Mutating an antibody Fv against a DUF4177 domain-containing protein

Our target is a DUF4177 domain-containing protein from Bacteroidota.

Here is its sequence: MEKFEYKILNISRQHLKREKFQEELIGRLNDLGELGWEVITIEGLTEASLLMQAGHTGEILFILKRKKVF

And here is the starting Fv, numbered sequentially along each chain: VH: EVQLVESGGGLVKPGGSLRLSCAASGFTITYYSMNWVRQAPGKGLEWVGRIRHTGSSRPTDYAAPVKGRFTISRDDSKNTLYLQMNSLKSEDTAVYYCTTTIGAVITGKFETYWGQGTLVTVSS VL: QSVLTQPPSVSGAPGQRVTISCTGSSSYTGSSEVIYWYQQLPGTAPKLIIYGNDKRPSGVPDRFSASKSGPSASLAITGLQAEDEADYYCQSLEESDKLIMVFGTGTKVTVL

The two are predicted to dock like this:
């Protein structure tokens, strides 16, 4: 029976606009890939924690999966 | 077509220095960790060190036998990896390979690329 | 310090199955090491044949397979062919922010 494990990266949308942050994120994803992780979906989230802040500081979730080794 | 080509090997006396180059083509080294691996004649593979992608807060790690003597660096404008070897010893005699793993994290499929190697001989 | 022990040699006749073990010396609990396998033909650079414990890159025949169970990993070659005569290395990649590579001691496969 195959089982999987999951990892979530929660990334601020504002940080993704910065080129240096993009380069570091790509490098981190490549490192996770060497450990067998795959990105299975990328989801955009808008958190409305305060009325005046709604939709301003969106989050992007990278959901990763890999086969679990027993 | 991904290629890695090492150069700069040769004969050097103990205590000397040598600088190896690894020219990359077909991909941009900026986004990838790069490794040096060596193989003494008739012996197995031995990891030398790793340089991480540009912007990493901890760019390099080295194997104990070479720490303090070897320095890995990169020049992204030339797409080239370097190994500066100082205070060379006879036990550093080996073929030196540069290698990297390239893959699409989205698909989970990877390829590992190795150069052909460059021979370093440390001998009196 | 981690050490990956492999048998120095294994042999088989054409068409047979051989297996190569790769055993770590680190303690049991919760190891998340990822194992790669390489084939090195005489006079050439190593070639990746297994990544992620059990996955084959494109172009590697399905007669190569691998598995990992705790501190032990195994490479199997079925339908052994003359061109499989080579040195084989396992390599661990520790799940840490250091990503330290450790190579196995190597196994020579001989086709009889």
């Amino acid at each position: 029976m195959e089982k999987f494990e999951y990892k979530i990266l929660n990334i601020s949308r504002q940080h993704l606009k910065r080129e240096k942050f993009q380069e570091e994120l790509i490098g981190r994803l490549n490192d996770l890939g060497e450990l067998g992780w795959e990105v299975i979906t990328i989801e955009g989230l808008t958190e409305a924690s305060l009325l005046m802040q709604a939709g301003h500081t969106g989050e992007i979730l990278f959901i990763l999966k890999r086969k679990k080794v027993f | 077509e991904v290629q890695l080509v090492e150069s700069g090997g040769g004969l050097v006396k103990p205590g000397g220095s040598l600088r190896l180059s690894c020219a990359a083509s077909g991909f941009t080294i900026t986004y990838y960790s790069m490794n040096w691996v060596r193989q003494a004649p008739g012996k197995g593979l031995e990891w030398v060190g790793r340089i991480r992608h540009t912007g990493s807060s901890r760019p390099t790690d080295y194997a104990a036998p070479v720490k303090g003597r070897f320095t890995i660096s990169r020049d992204d404008s030339k797409n080239t990896l370097y190994l500066q070897m100082n205070s060379l010893k006879s036990e550093d005699t080996a073929v030196y390979y540069c290698t990297t793993t390239i893959g699409a994290v989205i698909t989970g499929k990877f390829e590992t690329y190795w150069g052909q190697g460059t021979l370093v001989t440390v001998s009196s | 310090q981690s050490v990956l022990t492999q048998p120095p040699s294994v042999s088989g006749a054409p068409g047979q199955r051989v297996t190569i073990s790769c055993t770590g010396s680190s303690s049991y609990t919760g190891s998340s090491e990822v194992i790669y396998w390489y084939q090195q033909l005489p006079g050439t650079a190593p070639k990746l044949i297994i990544y992620g414990n059990d996955k084959r890159p494109s172009g590697v025949p399905d007669r190569f397979s691998a598995s990992k169970s705790g501190p032990s990993a195994s490479l199997a070659i079925t339908g052994l062919q003359a061109e499989d005569e080579a040195d084989y290395y396992c390599q661990s990649l520790e799940e840490s922010d250091k990503l330290i590579m450790v190579f196995g001691t190597g196994t020579k496969v001989t086709v009889l």

Every structure and every change in binding that I describe is a computed prediction, and none comes from a measurement.

We begin with VL K98R, which is predicted to be tolerated. The starting design cannot be placed reliably on the target, and the arginine, which keeps the lysine's positive charge in CDR-L3, finds no lasting partner there. The starting design remains the current lead.

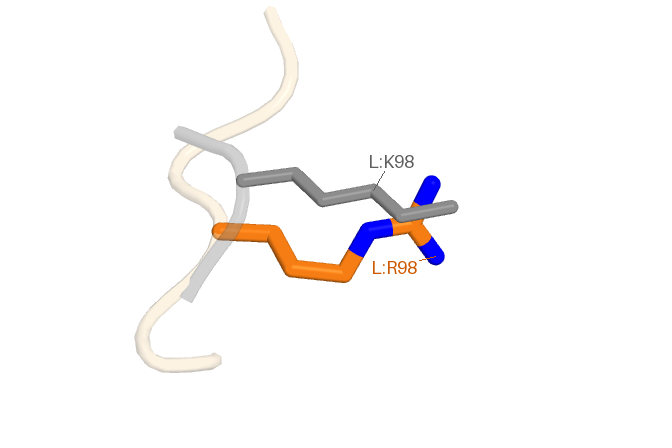
VL K98R has no target residue near enough to draw; in these close-ups the old side chain is gray, the new one orange and any target residues blue. Each close-up shows one of several predicted models, with close polar atoms joined by dashes; the text counts only contacts that most of the models share.

In round two, VL Y36R is expected to leave affinity about the same. With either an aromatic ring or a positive charge at this CDR-L1 position, the binding mode stays uncertain, so we have no contacts to compare. We keep the tyrosine.

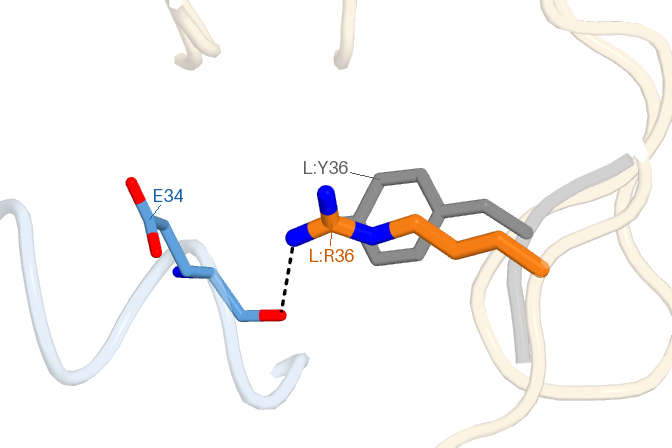
VL Y36R is shown beside target E34.

Round three brings VH H53Y, and it is predicted to be advantageous. The Fv now has a defined placement, with the CDR-H2 tyrosine lying against E24, G27, R28 and D31 on a target helix. Target G27 has no side chain, so it probably leaves a shallow hollow that tyrosine covers better than the smaller histidine. This variant becomes the current lead.

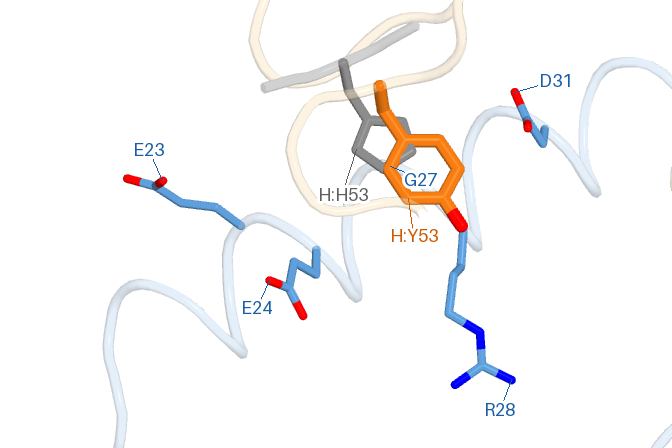
VH H53Y appears with target E23, E24, G27, R28 and D31.

Next is VH R50G, which is expected to reduce affinity. In the current lead, this CDR-H2 arginine forms salt bridges with target D31 and E34, acidic residues about a helical turn apart. Glycine offers neither charge nor reach, which may be why the Fv loses its clear placement. The arginine stays.

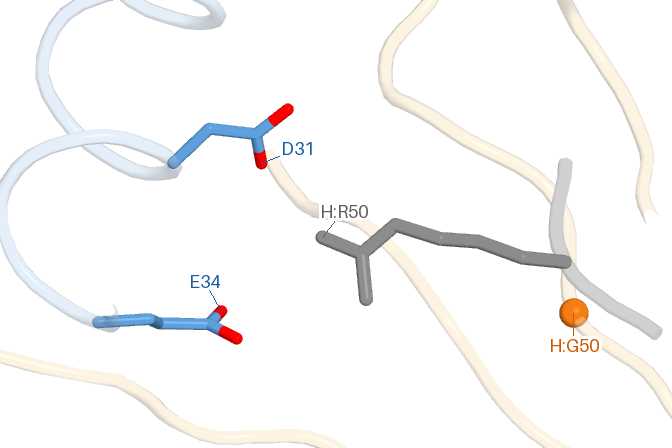
VH R50G is drawn with target D31 and E34.

Round five combines VH S33D with VH R50A, a pair predicted to be severely damaging. In the current lead, VH S33 in CDR-H1 hydrogen-bonds to target D31, alongside the arginine's salt bridges. The variant has no dependable binding mode. Removing a positive charge and adding a negative one plausibly turns attraction to this acidic patch into repulsion, though we cannot divide the blame. Neither mutation is kept.

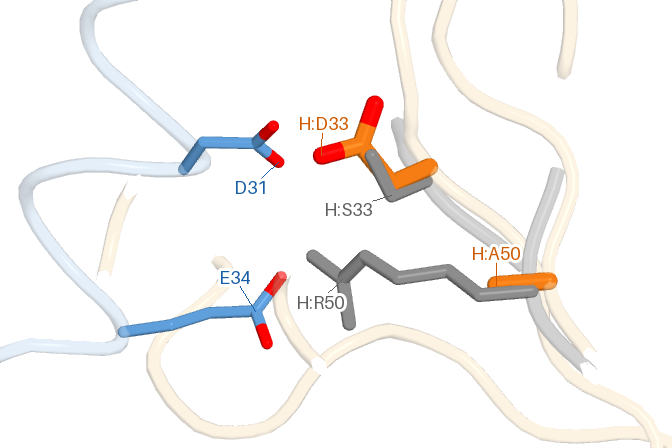
VH S33D and VH R50A are shown with target D31 and E34, with the variant laid onto the earlier design's pose.

For VL S31D, in round six, the prediction is essentially no change in affinity. This CDR-L1 serine only brushes V69 and F70 at the end of the target chain, while the aspartate rests against target F70. A carboxylate has little to offer a hydrophobic side chain, which may explain why closer contact brings no benefit. The current lead stands.

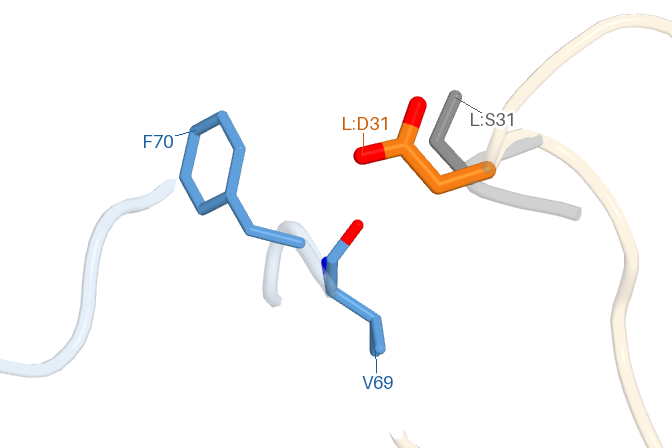
VL S31D appears beside target V69 and F70.

Round seven pairs VH R50N with VL L99N, and together they are expected to reduce affinity. Asparagine is too short and uncharged to replace the arginine's salt bridges to target D31 and E34. It is also a polar substitute for the CDR-L3 leucine, which sits against target D31 and L35. The Fv's position becomes uncertain, either loss could be responsible, and we drop both mutations.

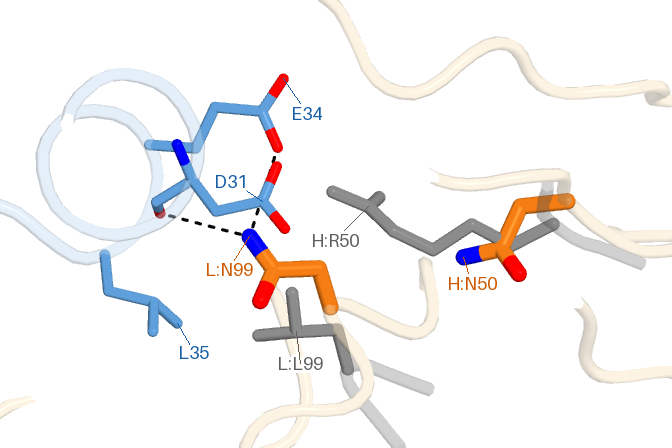
VL L99N and VH R50N are drawn with target D31, E34 and L35.

In round eight we try VH S33H, which is expected to reduce affinity sharply. The serine's hydrogen bond to target D31 gives way to a complex with no settled arrangement. VH R50 is intact this time, so VH position 33 matters in its own right. A reasonable inference is that a ring is too bulky for a space that suits a small hydroxyl. We keep the serine.

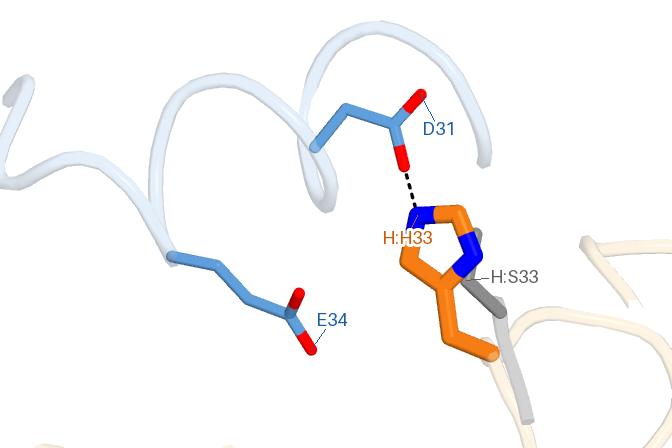
VH S33H is shown with target D31 and E34.

Round nine takes us to CDR-H3 with VH F110T, and the mutation is predicted to be tolerated. The phenylalanine lies against target G33 and E34, whereas threonine only grazes target G33. Since contact shrinks at no evident cost, the ring seems to contribute little. There is no gain either, so the current lead is unchanged.

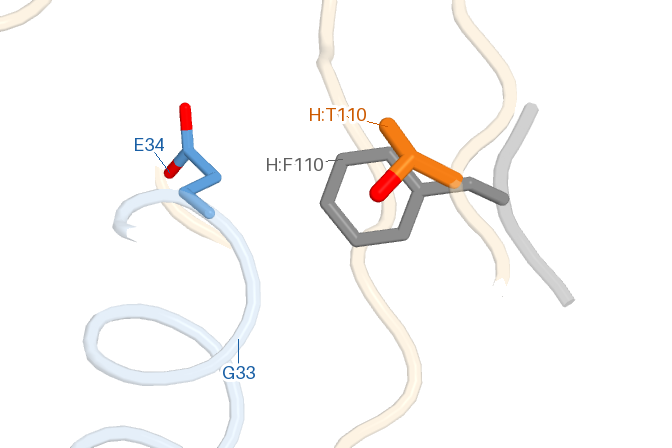
VH F110T appears next to target G33 and E34.

VH S33N, in round ten, is predicted to be damaging. Asparagine could in principle donate a hydrogen bond to target D31 as serine does, yet the variant has no convincing placement. The penalty is milder than with histidine, which fits the idea that size and geometry matter here as well as polarity. The serine stays.

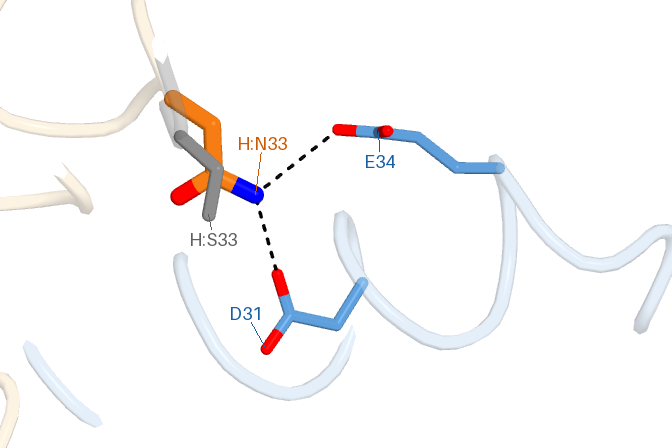
VH S33N is drawn beside target D31 and E34.

Round eleven makes VH G55Y and VL Y36T, a combination predicted to be tolerated. Where the CDR-H2 glycine hardly reaches target E24, the new tyrosine lies against target K20, E23 and E24. Meanwhile, VL Y36 gives up its hydrogen bond to the backbone of target E34, and the threonine makes no persistent contact. Elsewhere, VH I106 meets target V39, and VH F110 leaves target G33. Gains and losses may simply cancel, and neither mutation goes forward.

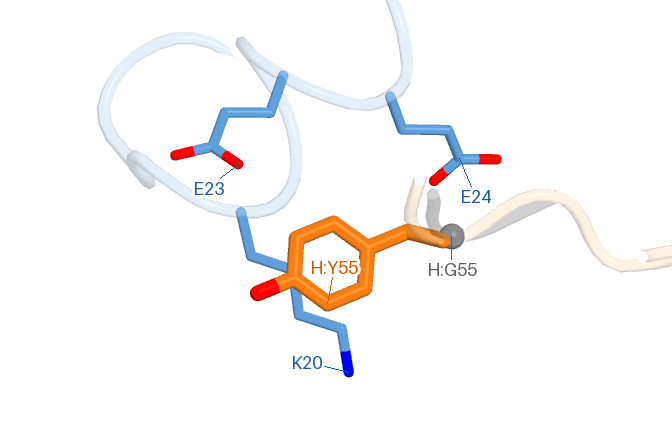
VH G55Y is shown with target K20, E23 and E24.

With VH Y53S and VL E95Q, round twelve is expected to reduce affinity. Serine trades the tyrosine's broad coverage of the helix for a faint touch on target G27. In CDR-L3, the glutamate rests on target L35, hydrogen-bonds to target W37 and forms a salt bridge with target R66. Glutamine keeps the first contact, loses the second and turns the salt bridge into a hydrogen bond. Round three suggests that losing the ring matters, but the lost charge may count too. We discard the pair.

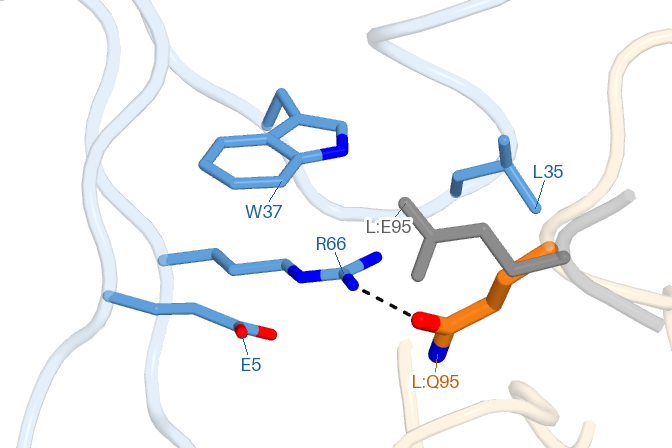
VL E95Q appears with target E5, L35, W37 and R66.

Round thirteen is VH Y32E, predicted to be damaging. The CDR-H1 tyrosine packs against target N30, and the glutamate hydrogen-bonds to that residue instead. Apparently the bond does not repay the lost aromatic packing, and an extra negative charge may be unwelcome near an acidic helix. The tyrosine is retained.

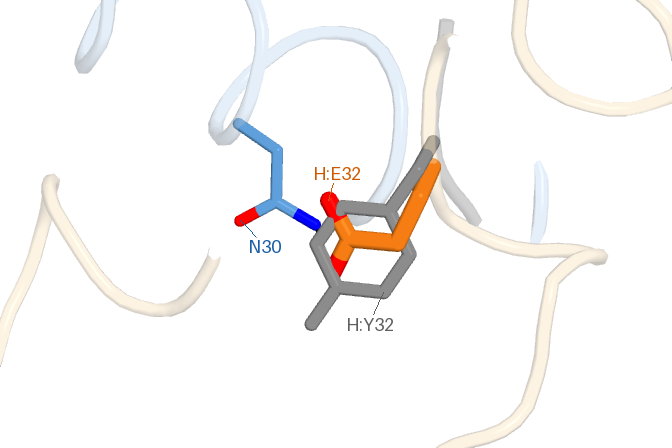
VH Y32E is drawn next to target N30.

Then comes VH I29F, which is expected to enhance affinity. Neither isoleucine nor phenylalanine stays in touch with the target, so the contacts do not explain the result. The larger side chain might support CDR-H1 from within, but that is conjecture. The current lead now carries VH I29F along with VH H53Y.

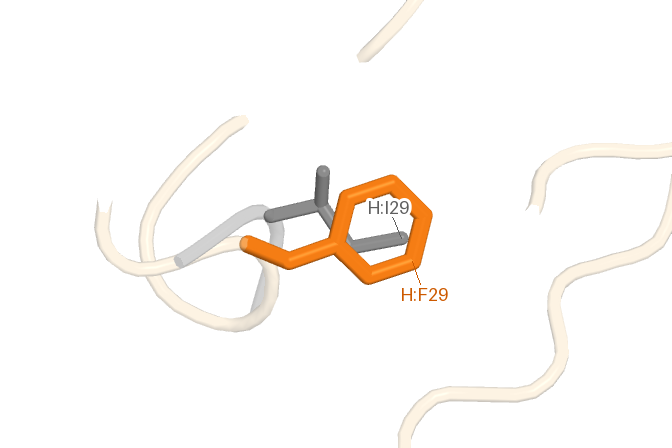
VH I29F is shown with no target residue close enough to draw.

In round fifteen, VH T54K and VH I106F together are predicted to be damaging. The CDR-H2 threonine only skims target E24, while lysine forms a salt bridge with target E23. The CDR-H3 isoleucine has no regular partner, while phenylalanine settles against V39 and I42 of the target. Elsewhere, VH R52 gains a salt bridge with target D31, VH Y53 a hydrogen bond to the backbone of target R28, and VH V105 contact with target L29. These gains do not explain the outcome; strain or the cost of burying charges might outweigh them. We keep neither mutation.

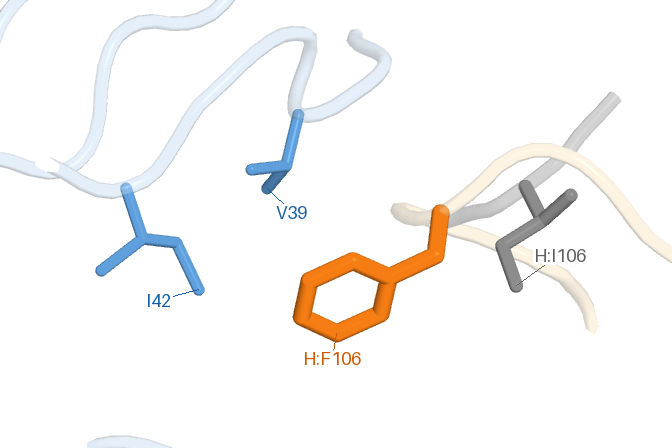
VH I106F appears with target V39 and I42, with the old binder laid onto the new pose.

Round sixteen joins VH A104N with VL E33A, and the pair is predicted to be advantageous. Neither position holds a contact with the target, before or after. Nearby, however, VH V105 now leans on target L29 and forms a backbone-to-backbone hydrogen bond with target V39, while VL K55 gains a salt bridge with target E38. The asparagine may reshape CDR-H3, or removing a charge from CDR-L1 may ease the approach, but we cannot credit either alone. Both enter the current lead.

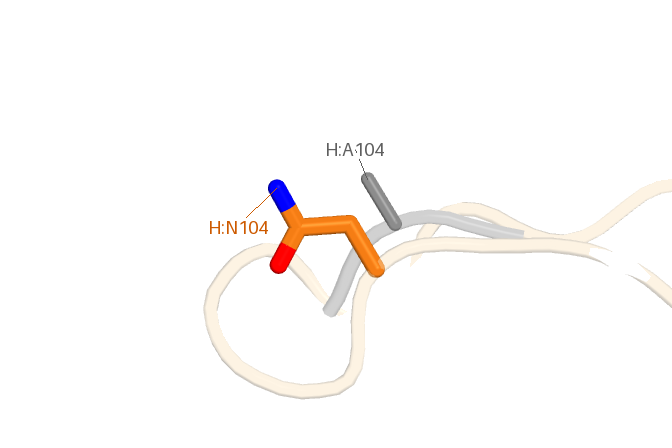
VH A104N is shown without target residues, as none is near enough to draw.

That gives us the best design of the run, carrying VH I29F, VH H53Y, VH A104N and VL E33A. It is predicted to bind far better than the starting design, with moderate confidence in the modelled interface.

Here is its sequence: VH: EVQLVESGGGLVKPGGSLRLSCAASGFTFTYYSMNWVRQAPGKGLEWVGRIRYTGSSRPTDYAAPVKGRFTISRDDSKNTLYLQMNSLKSEDTAVYYCTTTIGNVITGKFETYWGQGTLVTVSS VL: QSVLTQPPSVSGAPGQRVTISCTGSSSYTGSSAVIYWYQQLPGTAPKLIIYGNDKRPSGVPDRFSASKSGPSASLAITGLQAEDEADYYCQSLEESDKLIMVFGTGTKVTVL

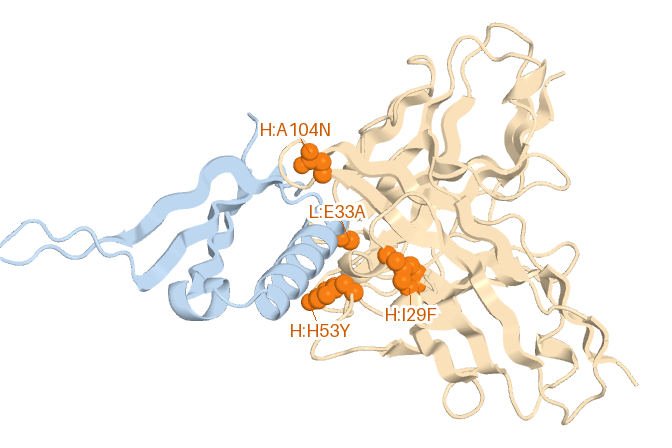
The whole final complex shows the target in pale blue and the binder in pale orange, with side chains that differ from the start as orange spheres.

So what does this target want from a binder? The predictions favor a close fit to its helix from E23 to L35. That means an aromatic ring at VH 53 over target G27, an arginine at VH 50 facing target D31 and E34, and a small hydroxyl at VH 33 to hydrogen-bond with target D31. They also favor tyrosine at VH 32 against target N30.

Around that core, VL V34, L93 and L99 give target L35 hydrophobic company, and VL E95 finds a basic partner, target R66 earlier and target K7 in the final model. The case for VL L99 and E95 is less certain, because each is mutated only as part of a pair. The favored model also reaches the target's strands, with the backbone of VH V105 bonding to target V39, VL K55 pairing with target E38, and VL D54 with target K67. Positions without direct contact deserve attention too, as phenylalanine at VH 29 shows.

The predictions argue against removing the positive charge at VH 50, enlarging VH 33, shrinking VH 53 or placing acidic side chains in CDR-H1 opposite the helix. They also caution against adding contact for its own sake, since a busier interface can still be predicted to bind less well.